# Worked Problems in Minibinder Design: A Periplasmic Heavy Metal Sensor

The target is a periplasmic heavy metal sensor from a Bryobacteraceae bacterium, possibly one domain of it. Structures and outcomes alike are computed, not measured, so any binding effect described here is a forecast that may prove mistaken.

Target sequence: MTKLTRSLITAAFSATLMLAQGPGGQGPGDHPPDPQRMTERRVNFLTRSLNLTDAQKSQATTIFTNAATAAQSVHTNMQTARQSLRDAVKKNDAAAIDQASQTIGNLTGQLTSIESKANAAFYAILTPDQQTKFDSGIRRGFGPRMGRQGGRFHQGRGNTNQ

Starting binder sequence, the first current lead: DFFYSYFFSQSMYIFSNIAIDQYREFVHKHHHPHEAIEELESIVDALREAARQGNEEKAMDLMEELLDAIDEAESA

Predicted starting complex, target first:
Amino acid sequence: MTKLTRSLITAAFSATLMLAQGPGGQGPGDHPPDPQRMTERRVNFLTRSLNLTDAQKSQATTIFTNAATAAQSVHTNMQTARQSLRDAVKKNDAAAIDQASQTIGNLTGQLTSIESKANAAFYAILTPDQQTKFDSGIRRGFGPRMGRQGGRFHQGRGNTNQ
Amino acid sequence: DFFYSYFFSQSMYIFSNIAIDQYREFVHKHHHPHEAIEELESIVDALREAARQGNEEKAMDLMEELLDAIDEAESA
């Protein structure tokens, strides 16, 4: 790899990392997780869990890499909007608070859209059997209230001890 | 920088649920108590907590650990 080629790759990668870190960085750690490394871990997990083919694994890598890159761009704008909200609060500026709040809501919607589109694109490359396994993940829902099977799990544990 | 993790929160729950379903399939496959169940339940509880906290890196660690522990239990 030539010095020029290495410099271009390094500069592009560094710019991406700086956008991911933003002005505040990641707390409580001093640096954000590496988005590329996290994408690789996600794709390896899905490959293992759903028995993806090599072709599906390659497609998933492209899908989730593009989503992570798009999310980094939104992240930078979110840091700016959060700073604007903090400044507006200090000034007791109700109109600026409303503007910053609406911007944060829009950026949150963009993140939801990016993630949902990535999951939809990934779903589309799956076989029906793989889709059934993925559907089970969706059906159980998000967050602690969606654990309806939690009661059945307790019932199973009770049977186990008896 | 709380929004760095926000992008992956929905996927984190989906993937966590996929991993937990493999644990549930393991429990169903074994009609009586398996010696590994207590360890697997501990990992599942930790995974749910990591997901609730939005700690994606810990959730990924626990999802990988859960699958490894299931594979080891099935190989025994």
């Amino acid at each position: 790899m030539t010095k020029l080629t290495r410099s271009l790759i390094t500069a592009a990668f560094s710019a991406t990392l700086m956008l991911a870190q933003g002005p505040g960085g990641q707390g409580p750690g001093d640096h954000p997780p590496d988005p590329q490394r996290m994408t690789e871990r996600r794709v390896n997990f899905l490959t293992r869990s759903l028995n993806l083919t090599d072709a599906q694994k390659s497609q998933a890598t492209t899908i989730f890499t593009n989503a992570a890159t798009a999310a980094q761009s939104v992240h930078t704008n979110m840091q700016t909007a959060r700073q604007s909200l903090r400044d507006a609060v200090k000034k007791n500026d109700a109109a600026a608070i409303d503007q910053a709040s609406q911007t944060i809501g829009n950026l949150t919607g963009q993140l939801t859209s990016i993630e949902s589109k990535a999951n939809a694109a990934f779903y589309a490359i799956l076989t029906p059997d793989q889709q059934t396994k993925f559907d089970s993940g969706i059906r159980r829902g998000f967050g602690p209230r969606m654990g309806r099977q939690g009661g059945r799990f307790h019932q199973g544990r009770g049977n186990t001890n008896q | 920088d709380f929004f760095y993790s926000y992008f992956f929160s929905q996927s984190m729950y989906i993937f966590s649920n996929i991993a937990i379903d493999q644990y549930r399939e393991f429990v169903h496959k074994h009609h009586h108590p398996h010696e590994a169940i207590e360890e697997l339940e501990s990992i599942v509880d930790a995974l749910r907590e990591a997901a609730r906290q939005g700690n994606e890196e810990k959730a990924m660690d626990l999802m990988e650990e859960l699958l490894d522990a299931i594979d080891e239990a099935e190989s025994a």

## 1. Asparagine 17 to glutamine, glutamate 41 to phenylalanine

**Problem.** Two binder mutations are made together: asparagine 17 to glutamine on helix 2, and glutamate 41 to phenylalanine on helix 3. Does a longer amide serve as well at position 17?

**Solution.** The modelled interface deteriorates, and the current lead stays. In the lead, the Asn17 side chain hydrogen-bonds to the backbone of target Gly137 and packs against Gly137 and Arg140. Gln17 keeps the packing but loses the bond, and the binder shifts its position. Residue 41 has no steady contact before or after. Glutamine carries the same amide on a longer chain, so length is probably what costs the bond, though the pairing leaves the blame unproven.

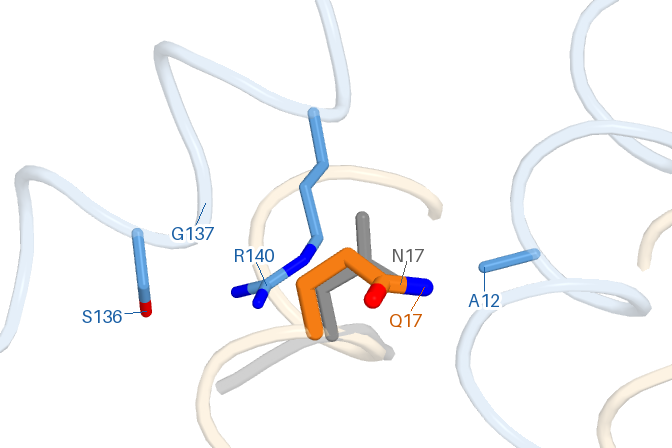
Asparagine 17 to glutamine near target residues Ser136, Gly137 and Arg140, with the old side chain gray, the new one orange and the target's residues blue. Each close-up shows one of several predicted models, with close polar atoms joined by dashes; some don't hold up in repeat predictions, and the text doesn't count them.

## 2. Isoleucine 14 to threonine, asparagine 17 to aspartate

**Problem.** Both mutations fall on helix 2: isoleucine 14 to threonine, and asparagine 17 to aspartate. What happens when one residue becomes more polar and its neighbor gains a charge?

**Solution.** The variant comes out far behind in the prediction, so neither mutation is kept. Ile14 packs on target Phe134, Gly137 and Ile138, while Asn17 holds the backbone of Gly137. With both replaced, the model finds no placement it trusts, and there are no new contacts to read. Threonine is smaller and more polar than isoleucine, which likely suits Phe134 and Ile138 less well; the share due to Asp17 is unknown.

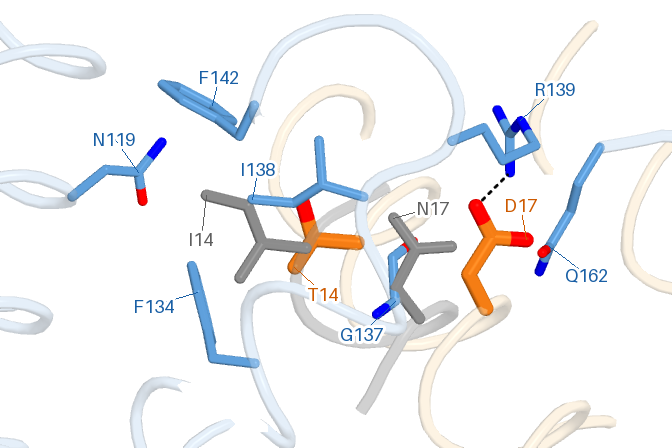
Isoleucine 14 to threonine and asparagine 17 to aspartate, near target residues Phe134, Gly137 and Ile138.

## 3. Serine 11 to glutamate, methionine 12 to glutamate

**Problem.** Serine 11 and methionine 12, adjacent on helix 2, both become glutamate. Are two new negative charges welcome here?

**Solution.** Predicted affinity falls sharply, and the current lead is unchanged. Ser11 hydrogen-bonds to target Glu115 through both backbone and side chain, and also reaches Asn119. Glu11 loses all of this and packs on Phe64 instead as the binder moves. Glu12 does gain a salt bridge with Arg42, where Met12 made only slight contact. A plausible reading is that an acid at position 11 is repelled by Glu115, and that the new salt bridge does not make up for it.

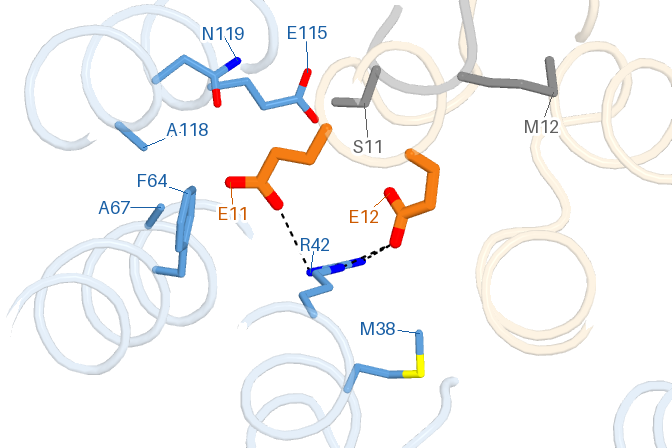
Serine 11 to glutamate and methionine 12 to glutamate, near target residues Arg42, Phe64, Glu115 and Asn119.

## 4. Methionine 60 to aspartate, leucine 67 to tryptophan

**Problem.** On helix 4, methionine 60 changes to aspartate and leucine 67 to tryptophan. Can this helix take a charge at one site and a large aromatic at another?

**Solution.** The predicted effect is strongly negative, and the lead stands. Met60 packs on target Met38, Arg41, Arg42 and Phe45; Leu67 packs on Phe45 and Arg48, and its backbone hydrogen-bonds to Arg48. The variant gives no reliable pose. Aspartate cannot replace methionine's greasy contact with Met38 and Phe45, which may matter more than any attraction to the arginines. Tryptophan's part cannot be separated.

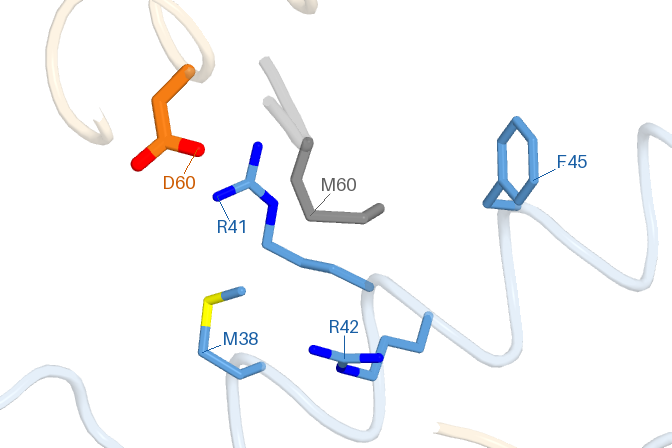
Methionine 60 to aspartate near target residues Met38, Arg41, Arg42 and Phe45.

## 5. Phenylalanine 8 to threonine, aspartate 61 to glutamate

**Problem.** Phenylalanine 8, in a loop, becomes threonine, while aspartate 61 on helix 4 becomes glutamate. Does an acid one carbon longer do the same job?

**Solution.** This variant falls far behind the current lead in the prediction and is set aside. Asp61 forms a salt bridge with target Arg41; Glu61 only grazes that arginine once the binder has shifted. Phe8 touches nothing steadily, and Thr8 makes only slight contact with Glu115. The lost salt bridge fits the direction of the result, but these contacts do not fully explain so large a drop.

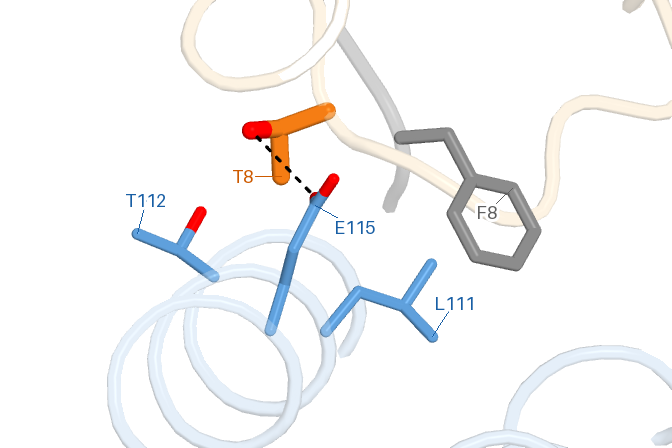
Phenylalanine 8 to threonine near target residues Leu111, Thr112 and Glu115.

## 6. Tyrosine 13 to glutamine, glutamine 22 to leucine

**Problem.** Helix 2 carries both mutations: tyrosine 13 to glutamine, and glutamine 22 to leucine. Is the hydrogen-bonding side chain at position 22 essential?

**Solution.** The predicted effect is neutral, and the current lead is retained. The Gln22 side chain hydrogen-bonds to the backbone of target Ser49; Leu22 packs on Ser49 instead. Tyr13 lightly touches Gly141, and Gln13 lightly touches Gly137 and Gly141. The binder shifts, yet little is gained or lost overall, perhaps because leucine's packing offsets the missing bond.

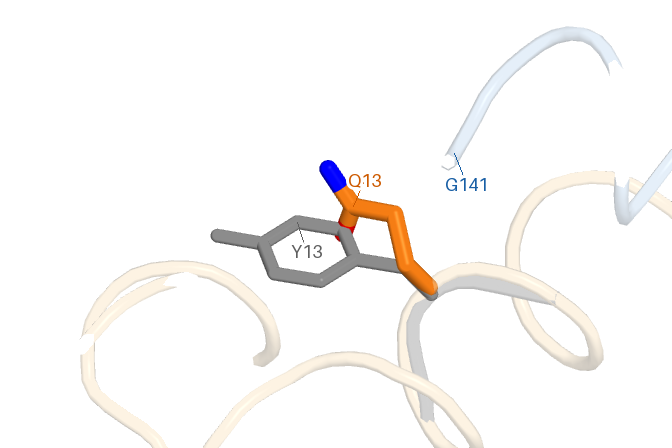
Tyrosine 13 to glutamine near target residue Gly141.

## 7. Aspartate 1 to isoleucine, glutamate 56 to aspartate

**Problem.** Aspartate 1, in the loop at the chain's start, becomes isoleucine, and glutamate 56 on helix 4 becomes aspartate. Does shortening this acid matter?

**Solution.** In the prediction the variant draws level with the lead, which is not replaced. Glu56 packs on target Met38 and pairs with Arg42. Asp56 loses the packing but keeps the salt bridge, and in the shifted pose Gln22 gains a hydrogen bond to Ser49. Position 1 has no steady contact either way. Keeping the negative charge opposite Arg42 probably helps preserve the balance.

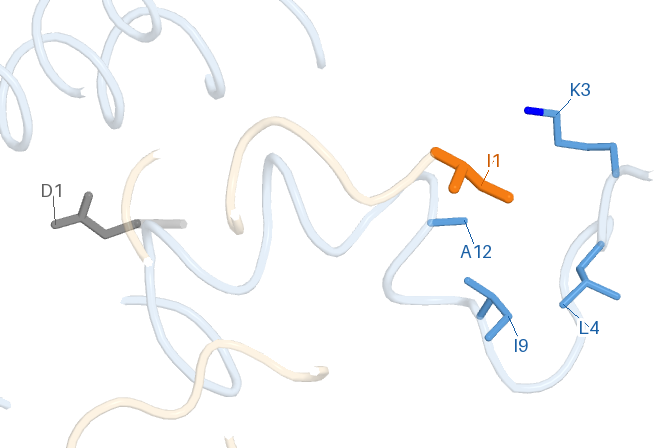
Aspartate 1 to isoleucine near target residues Lys3, Leu4, Ile9 and Ala12.

## 8. Phenylalanine 8 to aspartate, glutamine 22 to tyrosine

**Problem.** Phenylalanine 8, in its loop, now becomes aspartate, while glutamine 22 on helix 2 becomes tyrosine. How does the interface respond?

**Solution.** It deteriorates badly in the model, and the lead remains in place. Asp8 sits near target Glu115, a charge of the same sign, where Phe8 had no steady contact. Tyr22 packs on Ser49 but gives up Gln22's bond to its backbone. Elsewhere, Ser11 loses a hydrogen bond to Glu115 and Met60 loses its packing on Phe45. Repulsion between Asp8 and Glu115 is a likely contributor, though Tyr22 may share the blame.

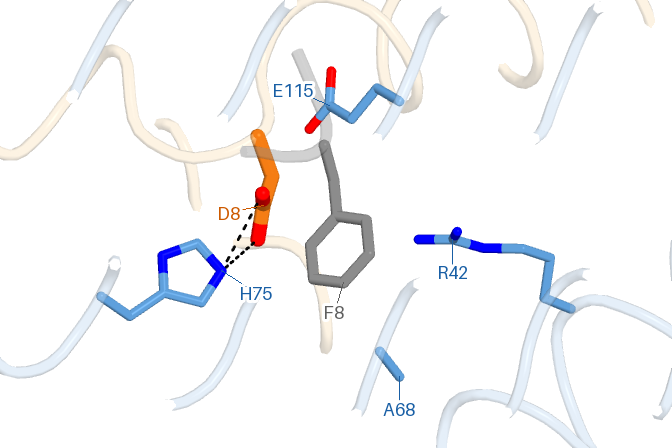
Phenylalanine 8 to aspartate near target residues Arg42, Ala68, His75 and Glu115.

## 9. Phenylalanine 15 to aspartate, arginine 48 to glutamate

**Problem.** Phenylalanine 15 on helix 2 becomes aspartate, and the binder's own arginine 48, on helix 3, becomes glutamate. Can giving up an aromatic contact pay?

**Solution.** The variant comes out ahead in the prediction and becomes the current lead, carrying both mutations forward. Phe15 packs on target Arg42, Phe45 and Leu46. Asp15 still packs on Arg42 and Phe45 and adds a salt bridge with Arg42. Glu48 packs on Met146, where Arg48 had no steady contact. There are costs in the new pose: Ser11 loses a hydrogen bond to Glu115, Glu56 its salt bridge with Arg42, and Met60 its packing on Met38, while Gln22 gains a bond to Ser49. An acid facing Arg42 is a sensible source of the gain, but Glu48 may contribute too.

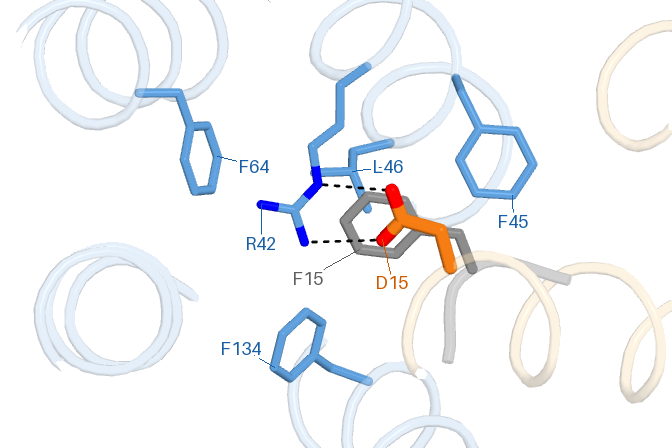
Phenylalanine 15 to aspartate near target residues Arg42, Phe45 and Leu46.

## 10. Aspartate 15 to glutamine, histidine 31 to leucine

**Problem.** Starting from the new lead, aspartate 15 becomes glutamine and histidine 31, in a loop, becomes leucine. Is polarity at position 15 enough without the charge?

**Solution.** Predicted affinity falls heavily, so Asp15 and His31 stay. Gln15 hydrogen-bonds to target Arg42 and packs on Arg42, Phe45 and Leu46, but the salt bridge is gone. Residue 31 has no steady contact in either version. As the pose shifts, Met60 packs on Met38 again and Gln22 loses its bond to Ser49. Neutral glutamine cannot replace the charge attraction to Arg42, which may explain part of the fall; the effect of Leu31 is not isolated.

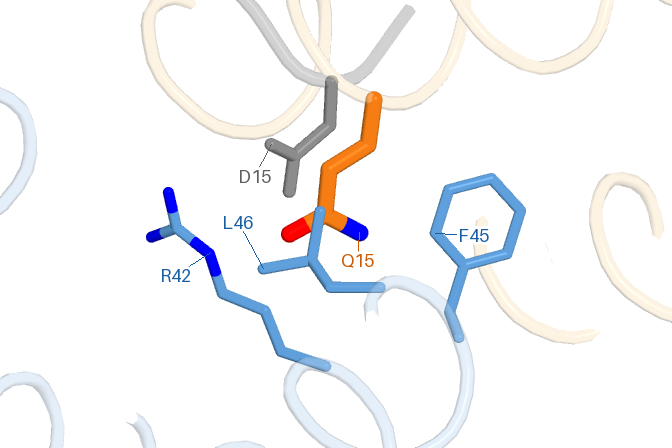
Aspartate 15 to glutamine near target residues Arg42, Phe45 and Leu46.

## 11. Tyrosine 6 to phenylalanine, histidine 31 to leucine

**Problem.** Tyrosine 6 on helix 1 becomes phenylalanine, again together with histidine 31 to leucine. What does removing one hydroxyl do in this company?

**Solution.** The predicted effect is strongly negative, and the current lead holds. Tyr6 only brushes target Arg82, and His31 has no steady contact, yet the model can no longer place the variant with confidence. Nothing in the lead's contacts accounts for a loss this large.

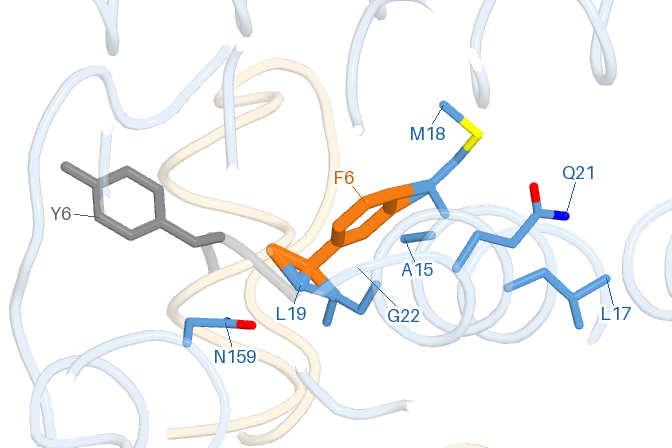
Tyrosine 6 to phenylalanine, with target residues including Leu17, Met18, Gln21 and Asn159.

## 12. Serine 11 to tyrosine, leucine 67 to arginine

**Problem.** Serine 11 on helix 2 becomes tyrosine, and leucine 67 on helix 4 becomes arginine. Do a larger side chain and a positive charge fit these sites?

**Solution.** The variant lands far behind in the prediction and is not adopted. In the current lead, Ser11 packs on target Arg42, and Leu67 packs on Phe45 and Arg48. After the change, no dependable pose emerges. Arginine at position 67 would bring a positive charge towards Arg48, which probably disfavors binding; the bulk of Tyr11 could also contribute.

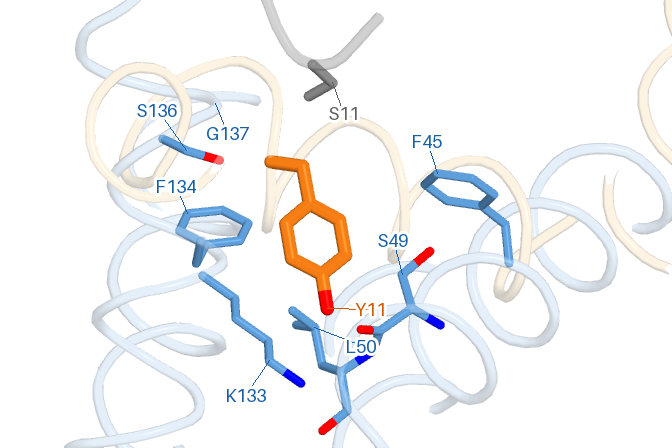
Serine 11 to tyrosine, with target residues including Phe45, Ser49, Phe134 and Gly137.

## 13. Histidine 31 to phenylalanine, glutamate 57 to arginine

**Problem.** Histidine 31 in its loop becomes phenylalanine, and glutamate 57 on helix 4 becomes arginine. What follows from reversing the charge at position 57?

**Solution.** The modelled interface deteriorates severely, and the lead is kept. Glu57 makes light contact with target Pro33, Arg37, Met38 and Arg41, while His31 has no steady partner. The variant has no pose the model can stand behind. Reversing a charge beside Arg37 and Arg41 plausibly turns attraction into repulsion, although Phe31 is not cleared.

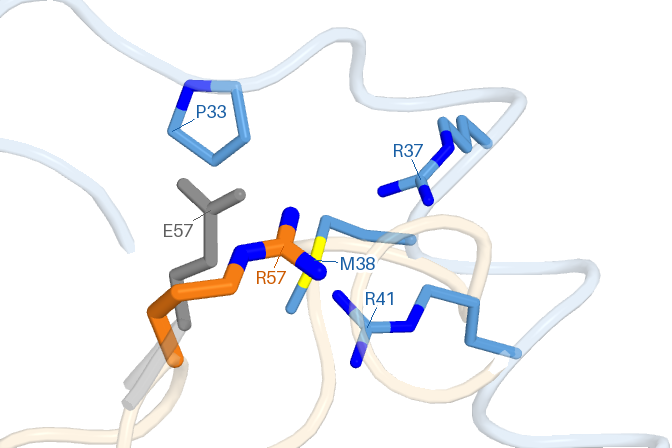
Glutamate 57 to arginine near target residues Pro33, Arg37, Met38 and Arg41.

## 14. Tyrosine 4 to arginine, tyrosine 23 to asparagine

**Problem.** Tyrosine 4 on helix 1 becomes arginine, and tyrosine 23 on helix 2 becomes asparagine. Can residues away from the interface be exchanged freely?

**Solution.** Not this pair: predicted affinity drops steeply, and the lead does not change. Neither position has a steady target contact before or after, but the pose shifts. Phe3 now packs on target Arg82 and Glu57 pairs with Arg37, while Gln10 loses its bond to Ser116, Ile18 its packing on Phe45, and Gln22 its bond to Ser49. Those losses match the direction of the result, but why these mutations cause them is not evident.

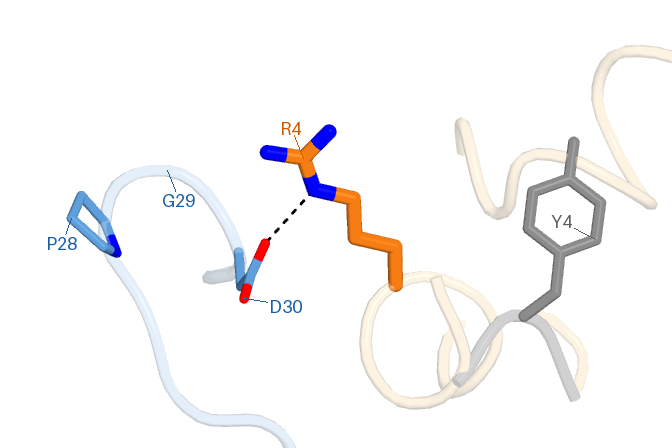
Tyrosine 4 to arginine near target residues Pro28, Gly29 and Asp30.

## 15. Alanine 46 to lysine, alanine 76 to glutamine

**Problem.** Alanine 46 on helix 3 becomes lysine, and alanine 76, at the chain's end, becomes glutamine. Can mutations that touch nothing still matter?

**Solution.** The modelled interface improves, and the variant becomes the current lead with both mutations added. Neither residue has a steady target contact in the old or new pose. The binder shifts, however: Tyr23 now packs on target Arg145, and Glu41 both packs on and pairs with Arg148. The new acid–arginine pair is a reasonable source of the gain, but how the two mutations bring it about remains unclear.

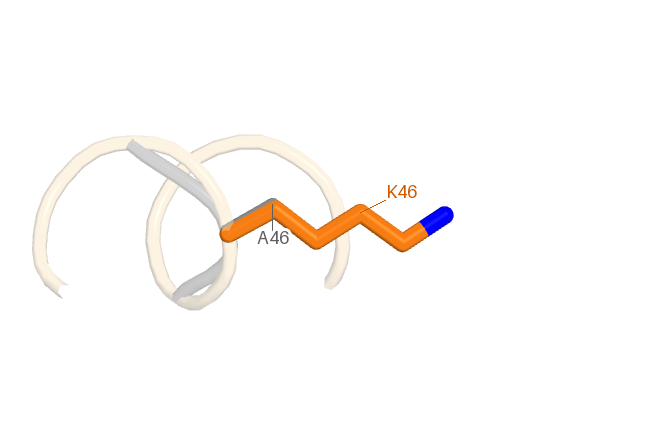
Alanine 46 to lysine, with no target residue close enough to be drawn.

## 16. Tyrosine 23 to lysine, glutamate 56 to glutamine

**Problem.** From this lead, tyrosine 23 on helix 2 becomes lysine, and glutamate 56 on helix 4 becomes glutamine. Does position 23 tolerate a positive charge?

**Solution.** The prediction puts the variant far behind, and both original residues stay. Tyr23 packs on target Arg145; Lys23 has no steady contact. Val44 also loses its packing on Arg145, while Gln10 gains packing on Glu115. Residue 56 grazes Met38 either way. Lysine shares Arg145's positive charge, so repulsion may add to the lost aromatic contact, with the role of Gln56 unresolved.

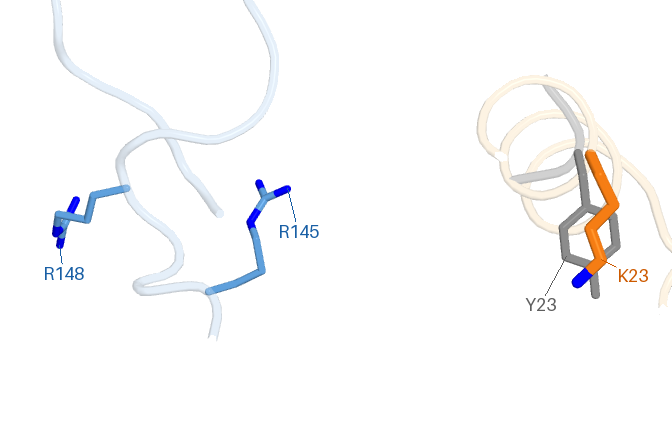
Tyrosine 23 to lysine near target residues Arg145 and Arg148.

## 17. Isoleucine 18 to phenylalanine, valine 27 to aspartate

**Problem.** Isoleucine 18 becomes phenylalanine and valine 27 becomes aspartate, both on helix 2. Does a larger hydrophobic side chain bind better?

**Solution.** The predicted effect is strongly negative, and the lead survives. Ile18 packs on target Phe45 and Phe134; Phe18 covers more, adding Leu46, Ser49, Leu50 and Lys133. Asp27 only brushes Phe153 and His154, where Val27 had no steady contact. Yet as the pose shifts, Asn17 loses its bond to Gly137's backbone and its packing there, and Tyr23 leaves Arg145. Phenylalanine's size may force that shift, so extra contact at one position need not help the whole.

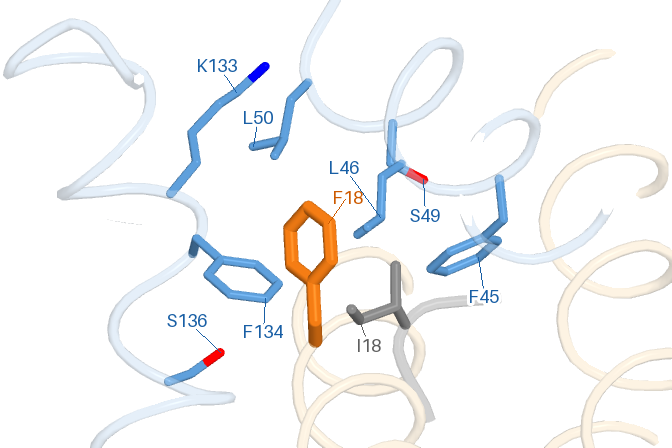
Isoleucine 18 to phenylalanine near target residues Phe45, Leu46, Leu50, Lys133 and Phe134.

## The best design

The overall best is the variant from problem 15. It differs from the start by phenylalanine 15 to aspartate, arginine 48 to glutamate, alanine 46 to lysine and alanine 76 to glutamine, and it is predicted to bind better than the start.

Final binder sequence: DFFYSYFFSQSMYIDSNIAIDQYREFVHKHHHPHEAIEELESIVDKLEEAARQGNEEKAMDLMEELLDAIDEAESQ

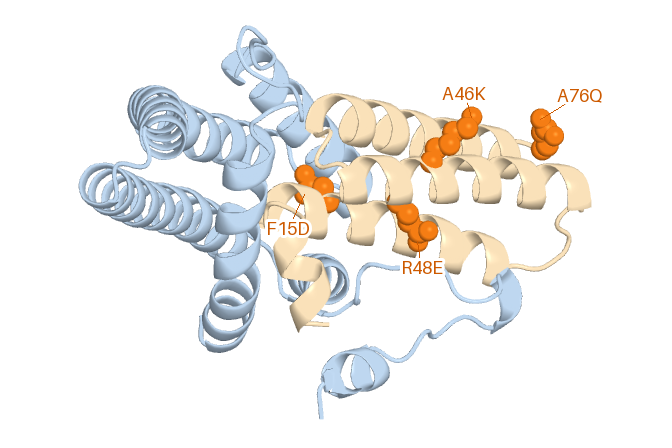
The whole final complex, with the target pale blue, the binder pale orange and the side chains that differ from the start as orange spheres.

## What this target wants from a binder

The predictions favor a binder that joins a hydrophobic strip to a surrounding set of acids. On helix 2, Ile14 and Ile18 pack around target Phe45, Phe134 and Ile138; on helix 4, Met63 and Leu67 meet Phe45. These sites appear to want hydrophobic side chains of moderate size. Threonine at 14, phenylalanine at 18, and tryptophan or arginine at 67 all appear in variants that fall heavily, though always with a second mutation.

The target's arginines call for acids: Asp15 for Arg42, Asp21 for Arg140, Asp61 and Glu64 for Arg41, Asp68 and Asp71 for Arg48, Asp45 for Arg145, and Glu41 for Arg148. Exact length may matter, since glutamate at 61 goes with a large loss, yet aspartate at 56 is neutral. Positive charge at 23, 57 or 67 looks best avoided.

Acids are not welcome everywhere. Near target Glu115, they accompany large losses at positions 8 and 11, where the final design keeps phenylalanine and serine. At position 17, asparagine is favored for its side-chain bonds to the target backbone; glutamine and aspartate both coincide with losses. Position 22 is more forgiving, as leucine in place of glutamine comes out even.

Finally, residues without target contacts still deserve care. Changes at 31 appear only in variants that fall heavily, while those at 46 and 76 arrive with a gain. Because mutations came in pairs, these lessons are leads to test singly, not settled rules.